# Editing a minibinder against an unannotated Actinomycetota protein

The target is an unannotated protein from an Actinomycetota bacterium.

Target sequence: MLVMVQAEVADRLAAAPGDAAYGAPSVKLQWFMKVSRGANIPRPVFIPVPNVDSGLVFGQRVTPIQTSVSQAQIFRVIDAAFNQRRKMLRSALGAIAGGSAAAEKALIAAGIDPTLRGEMLNIDQYVRLAEALN

Starting binder sequence: DLPEVYLIVIYSGKKARIIIKIDGKVALYMEVLAEDAESIANILIQLLGELYKKFTVIIIKDGKVYEKTYERN

Folding the sequences together gives this model.
């Protein structure tokens, strides 16, 4: 269960693929919970929080994604992608895949356009990609 | 001067509370399963490292307090 009140932190945690605030923490948190934004709600929360131009976010724990790979393997792929976020995934993942050709093969096997950047993928896509790289 | 940034993780039974405070004000509050708390805290450490030059992590577990300060030069 998550309640957020500061806009900068909320933006990072609740960001969707393609948002400027979307980063490795954004994707990794989706492994544990679905984060959704509410409208600006004037209702007080139990905890005193600053009332700046920020909305509340809610996190609901999700059923763990079924997969043959570990959280650590998935998070390594996410980090590799975001360490070179301005590059195509086939280039950004070259080091962990054993070359850009191997990275492209894994991306195609996962159903992912190899020319996309890592910021365009959600957690489900990263799980399929980690499986293909394993 | 740099903002005072804390990440506080308080374990209690099968749950943990995770709190971010910035300059004395709560910026994040969540309650998670204790089994998930370390991973979620590490995600938040990564996030805070991207946003702030200095922050302190405090973990309260089994009556013990652990503290570590992160700082970029």
């Amino acid at each position: 269960m998550l309640v957020m009140v500061q806009a900068e932190v909320a933006d990072r945690l609740a960001a969707a693929p393609g948002d400027a605030a979307y980063g490795a923490p954004s994707v990794k948190l989706q492994w544990f919970m679905k984060v959704s934004r509410g409208a600006n709600i004037p209702r007080p929360v139990f905890i005193p929080v600053p009332n700046v131009d920020s909305g509340l976010v809610f996190g609901q724990r999700v059923t763990p994604i079924q997969t043959s790979v570990s959280q650590a393997q998935i998070f390594r792929v996410i980090d590799a992608a975001f360490n070179q976020r301005r590059k195509m995934l086939r280039s950004a993942l070259g080091a962990i895949a054993g070359g850009s050709a191997a990275a492209e093969k894994a991306l195609i096997a996962a159903g992912i356009d190899p020319t996309l950047r890592g910021e365009m993928l959600n957690i489900d896509q990263y799980v399929r990609l980690a499986e293909a790289l394993n | 001067d740099l903002p005072e940034v804390y990440l506080i993780v308080i374990y209690s039974g099968k749950k943990a509370r995770i709190i971010i405070k910035i300059d004395g004000k709560v910026a994040l509050y969540m309650e998670v399963l204790a089994e998930d708390a370390e991973s979620i805290a590490n995600i938040l450490i990564q996030l805070l490292g991207e946003l702030y030059k200095k922050f302190t992590v405090i973990i309260i577990k089994d009556g013990k307090v652990y503290e570590k300060t992160y700082e970029r030069n």

Nothing here was measured; the structures and outcomes alike are computed predictions.

## The helix and the third strand

The first candidate makes Gln46Phe in the starting design, our initial template. This helix glutamine lies against target Pro25 and hydrogen-bonds to target Lys28 and Asp79. Predicted binding is impaired. The ring keeps the proline contact but cannot make the hydrogen bonds, which probably explains the loss.

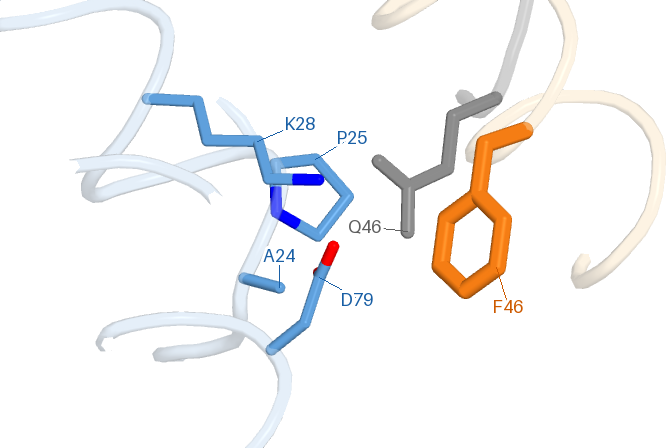
Gln46Phe near target Pro25, Lys28 and Asp79, with the old side chain gray, the new one orange and target residues blue. Dashes in these pictures mark polar contacts in a single prediction; the description keeps to bonds found in a majority of the models.

Glu50Arg replaces a glutamate that forms a salt bridge with target Arg12 and touches target Pro25. The variant is predicted to be a far weaker binder than the template. The arginine only grazes the proline, and reversing the charge presumably turns attraction to Arg12 into repulsion.

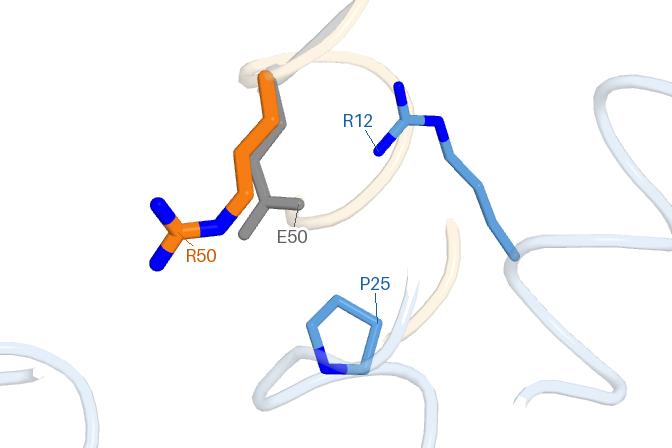
Glu50Arg with target Arg12 and Pro25.

In Glu31Asp + Leu33Ile + Leu51Glu, the old residues contact, respectively, the target's Met1 backbone, its Arg61, and its Glu8, Val9 and Arg12. With these edits, the modelled binder holds much more loosely. Ile33 still meets the arginine, but Asp31 has no stable partner, and Glu51 sits near target Glu8. That pairing of like charges is a plausible culprit, though not tested alone.

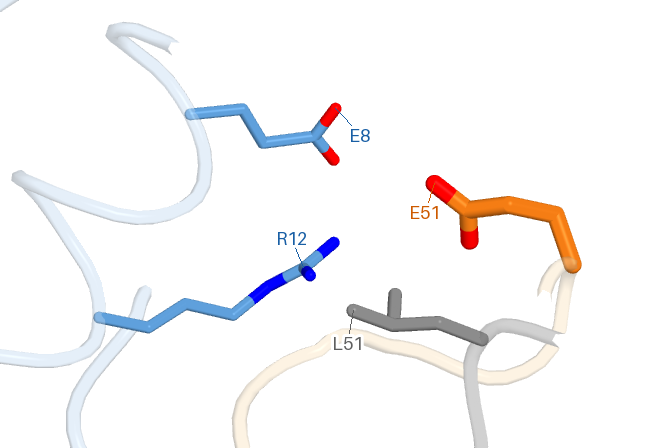
Leu51Glu with target Glu8 and Arg12, the old binder overlaid on the new pose.

Met30Tyr changes a third-strand residue resting on target Leu2. Engagement is predicted to fade. The binder shifts, bringing the tyrosine against target Met33, Phe58 and Gly59. These contacts don't explain the decline, although a rigid ring may be awkward to accommodate here.

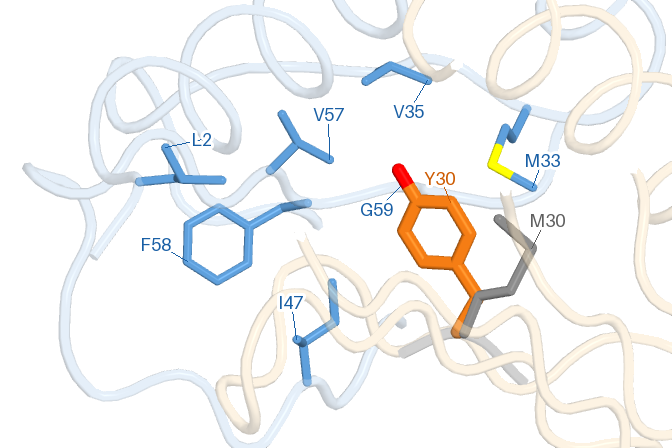
Met30Tyr with target Leu2, Met33, Phe58 and Gly59.

Next comes Ile22Tyr + Ser39Phe + Ile40Arg. Binder Ile22 brushes target Gln6, while Ser39 and Ile40 lie against target Phe32, the serine also hydrogen-bonding to target Gln71. Predicted binding is severely impaired. No reliable pose emerges, so crowding or a buried charge beside Phe32 is only a guess.

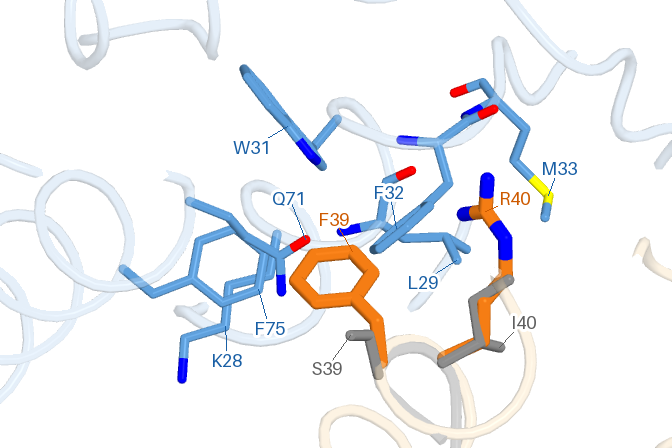
Ile40Arg and Ser39Phe overlaid on the earlier design's pose, near target Phe32, Met33 and Gln71.

Ala27Gly + Glu31Asp + Gln46Leu alters the alanine touching target Gln6, the glutamate paired with the target's Met1 backbone, and the glutamine bonded to target Lys28 and Asp79. This variant is a much weaker predicted binder. Gly27 gains a backbone hydrogen bond with target Val5, but Asp31 loses its pairing and Leu46 only skims the surface. The lost polar contacts may outweigh the gain.

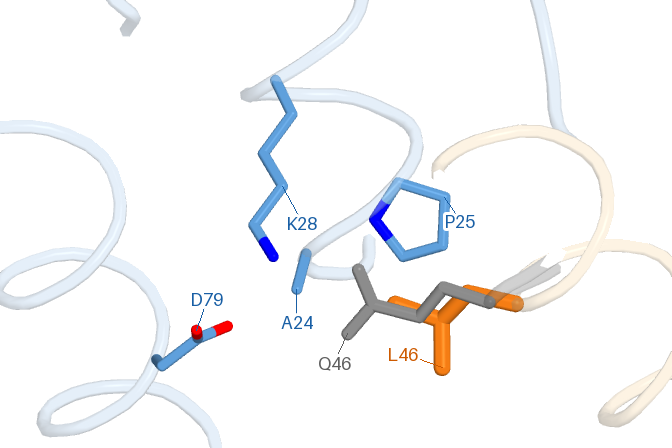
Gln46Leu with target Pro25, Lys28 and Asp79.

## The third strand and its neighbours

Still on the starting template, Ala27Ile + Leu28Phe + Glu50Asp changes the alanine at target Gln6, the leucine on target Leu2 and Met4, and the partner of target Arg12. The binder is now predicted to hold more tightly, and this candidate becomes the template.

The pose shifts. Binder Ile27 touches target Gln6 and Val9 and pairs with the target's Val57 backbone, while Phe28 settles among target Leu13, Met33, Val57 and Gly59. Asp50 keeps the salt bridge, though Gln46 loses its bond to target Asp79. Better filling of a hydrophobic surface probably helps, but no single edit can take the credit.

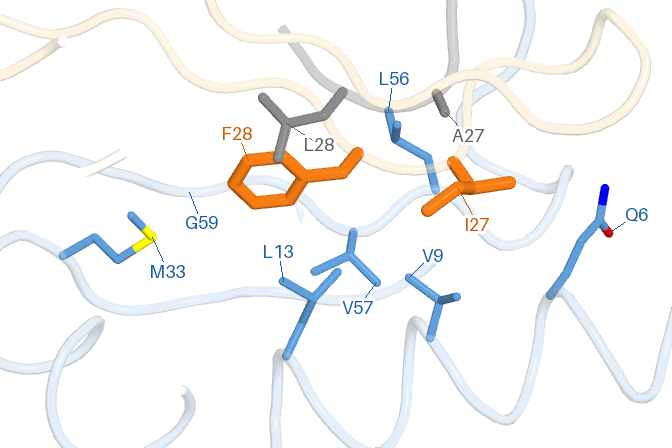
Leu28Phe and Ala27Ile with target Gln6, Val9, Leu13, Met33 and Val57.

Asp23Tyr + Phe28Ser + Met30Leu replaces that phenylalanine, a loop aspartate on target Leu2, and the methionine, now against target Met33, Gly59 and Arg61. Modelled engagement falls sharply. Tyr23 retains the loop contact, but Ser28 reaches only target Val57, and Leu30 only target Met33. Lost hydrophobic packing along the strand is a likely cause.

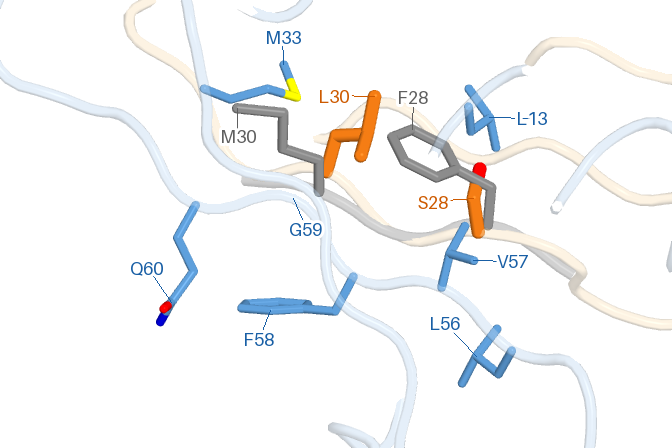
Phe28Ser and Met30Leu with target Leu13, Met33, Val57 and Gly59.

Met30Tyr + Ser39Thr + Leu47Ile edits the same methionine, the serine bonded to target Gln71, and a leucine on target Arg12, Leu13 and Pro25. Predicted binding suffers greatly. Tyr30 gains a hydrogen bond to the target's Phe32 backbone, but Thr39 loses the bond to Gln71 and Ile47 leaves Leu13. Both new helix residues are beta-branched and may fit poorly, as may the ring.

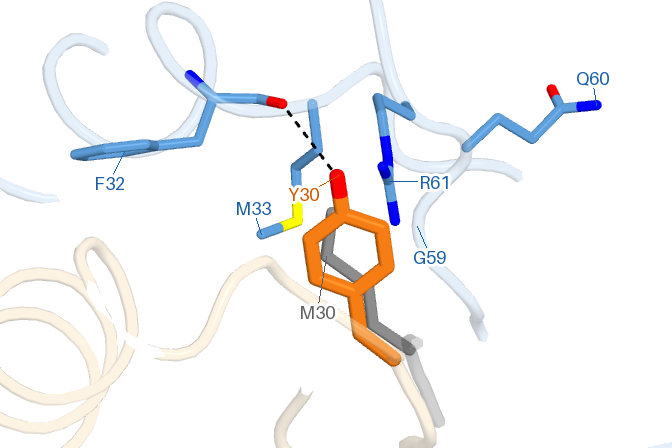
Met30Tyr with target Phe32, Met33, Gly59, Gln60 and Arg61.

Asp23Glu + Phe28Pro + Ile40Leu changes the contact with target Leu2, the ring beside target Met33 and Val57, and the isoleucine on target Phe32. The variant is computed to be far weaker than the template. Leu40 keeps its partner, but the binder moves, Pro28 lands on target Met1 and Val3, and Ile27 loses its backbone pairing. Proline, which lacks an amide hydrogen, plausibly distorts the strand.

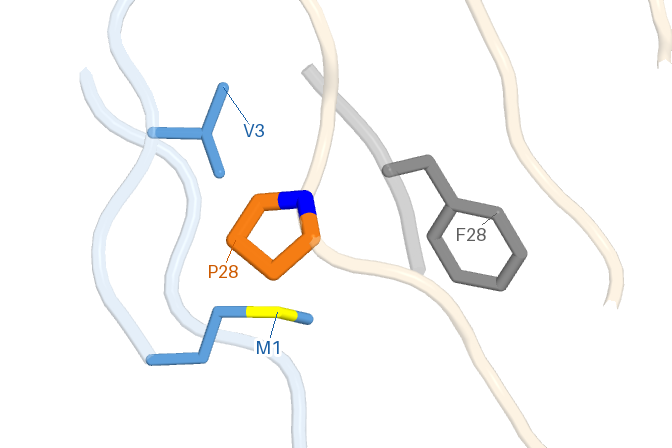
Phe28Pro with target Met1 and Val3, the old binder overlaid on the new pose.

## Along the helix face and the strand edge

Leu44Met lengthens a helix side chain that touches target Leu29 in the template. With it, the binder is expected to hold far more loosely. The methionine also reaches target Leu13, but the pose changes, and binder Ile22, Asp23 and Ile27 lose contacts. The longer chain may push the binder out of register.

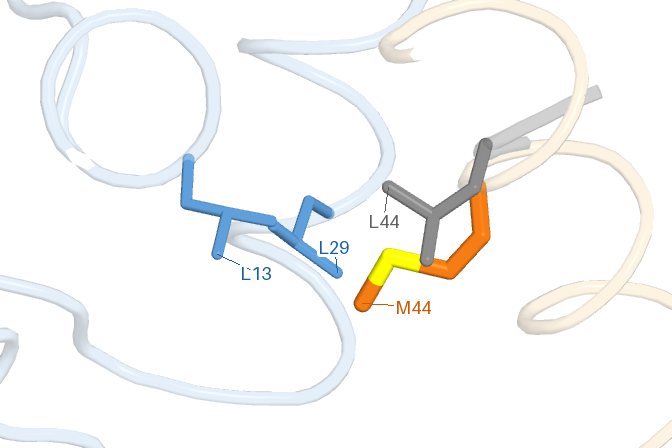
Leu44Met with target Leu13 and Leu29.

In Ile22Gln + Tyr29Gln + Tyr52Phe, the old Ile22 and Tyr52 touch target Val9, with Tyr52 also bonding to the target's Val5 backbone. Binder Tyr29 covers target Ile47, Pro48, Val49 and Phe58 and pairs with the backbone of target Val57 and Gly59. Predicted engagement drops steeply. Gln29 makes no lasting contact, Gln22 hardly reaches the target, and Phe52 lacks the hydrogen bond. Losing the Tyr29 anchor looks most serious, but the effects aren't separated.

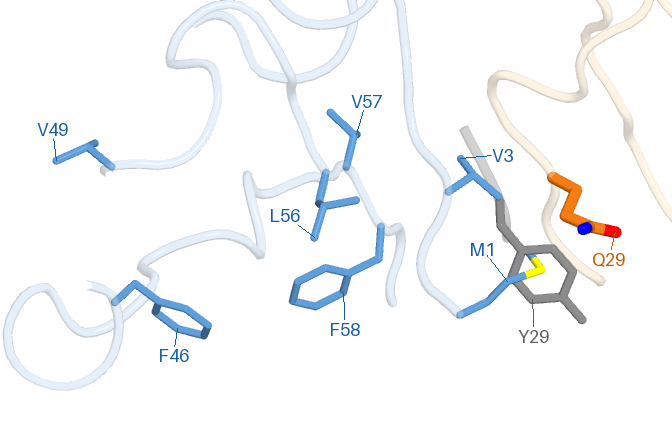
Tyr29Gln with target Val49, Val57 and Phe58.

Leu47Met replaces the leucine lying on target Arg12, Leu13 and Pro25. Modelled binding is impaired. The methionine keeps those partners, adding target Leu29 and a backbone hydrogen bond to Arg12, so local contacts don't explain the result. The cost may lie elsewhere, since binder Tyr29 leaves target Pro48 and Tyr52 loses its hydrogen bond.

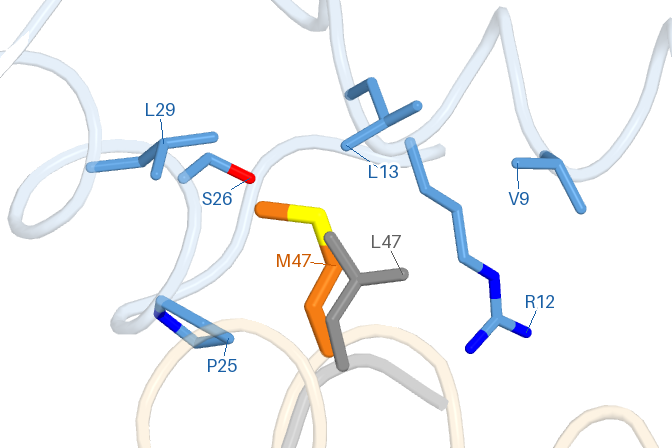
Leu47Met with target Arg12, Leu13, Pro25 and Leu29.

Met30Phe puts a ring where methionine meets target Met33, Gly59 and Arg61. This is a far weaker predicted binder. The ring touches only Met33, while binder Phe28 loses that same partner and Tyr29 leaves target Pro48 and Val49. Bulk here seems to lever the neighbouring aromatics away.

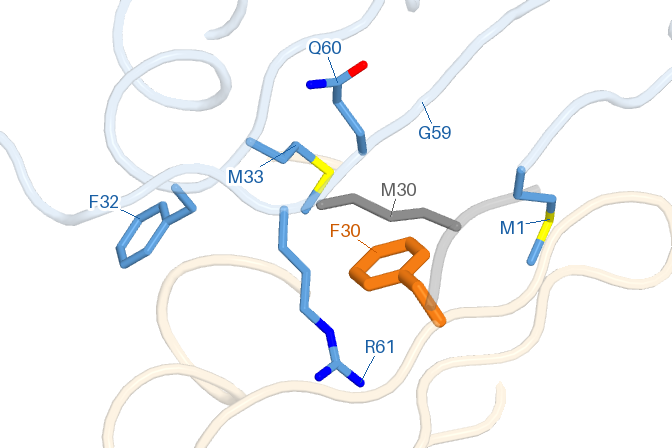
Met30Phe with target Met33, Gly59 and Arg61.

Leu51Met changes the helix's contact with target Glu8 and Val9. The modelled binder then grips much more loosely. The methionine adds target Arg12, but the binder slides, shedding contacts at Ile22, Asp23 and Ile27 as it does with Leu44Met. Leucine's compact shape may help set the pose.

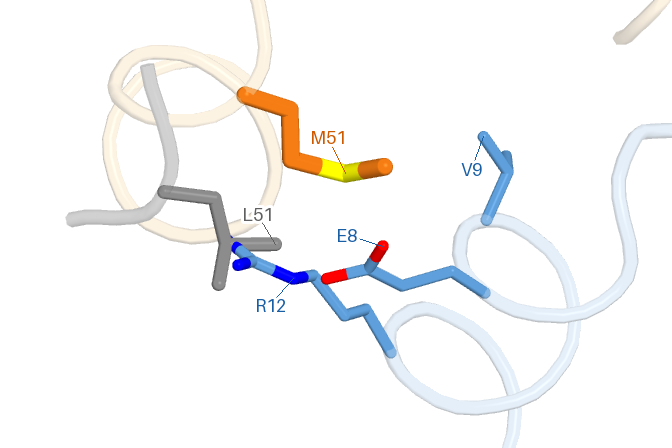
Leu51Met with target Glu8, Val9 and Arg12.

Glu31Met replaces a glutamate that now only brushes target Arg61. Engagement is predicted to remain about steady, and the template keeps its glutamate. The methionine just skims target Gly59 and Arg61, suggesting that this side chain contributes little in the present pose.

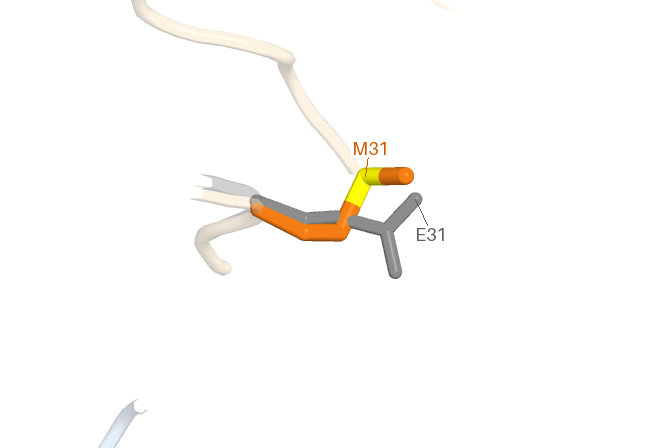
Glu31Met, with no target residue close enough to draw.

Met30Ala trims the side chain on target Met33, Gly59 and Arg61 to a methyl group. Predicted binding is improved, and the edit is kept. Alanine still touches Met33 and Gly59 but gives up Arg61. With no new contact to explain the gain, the likeliest reading is that a small residue lets the strand seat more comfortably, consistent with the setbacks from tyrosine and phenylalanine.

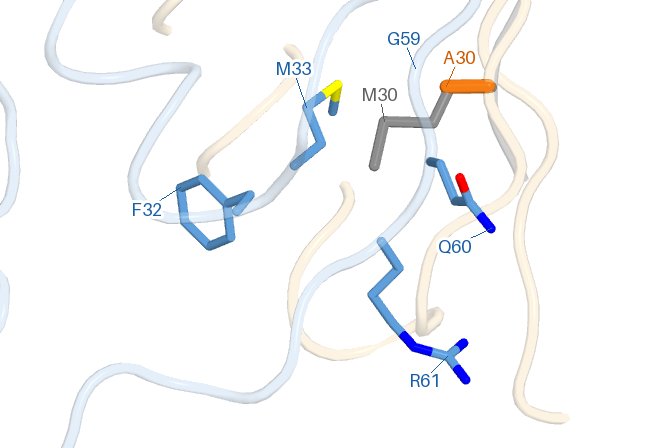
Met30Ala with target Met33, Gly59 and Arg61.

## The whole interface

The best design carries Ala27Ile + Leu28Phe + Met30Ala + Glu50Asp. It is predicted to bind far better than the start, through a confidently modelled interface.

Final binder sequence: DLPEVYLIVIYSGKKARIIIKIDGKVIFYAEVLAEDAESIANILIQLLGDLYKKFTVIIIKDGKVYEKTYERN

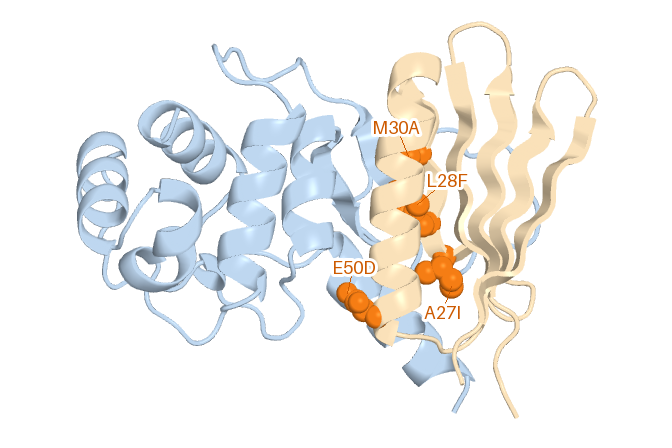
The final complex, with the target pale blue, the binder pale orange and side chains that differ from the start as orange spheres.

The predictions favor a binder strand that pairs with the target's backbone at Val57 and Gly59. It should carry a branched hydrophobic residue at 27, an aromatic at 28 facing target Leu13 and Met33, tyrosine at 29 against the target loop around Pro48, and a small residue at 30. Position 31 appears more permissive.

On the binder helix, they favor Ser39 and Ile40 at target Phe32, alongside the unedited Ile43, with leucines at 44, 47 and 51. Position 46 does better as glutamine than as phenylalanine, and position 50 suits an acid facing target Arg12.

They argue against rings at binder position 30, methionine in place of those leucines, and positive charge at 50. Less directly, combined edits warn against serine or proline at 28 and an acid at 51. Extra local contact is a poor guide when it comes with a dislodged strand.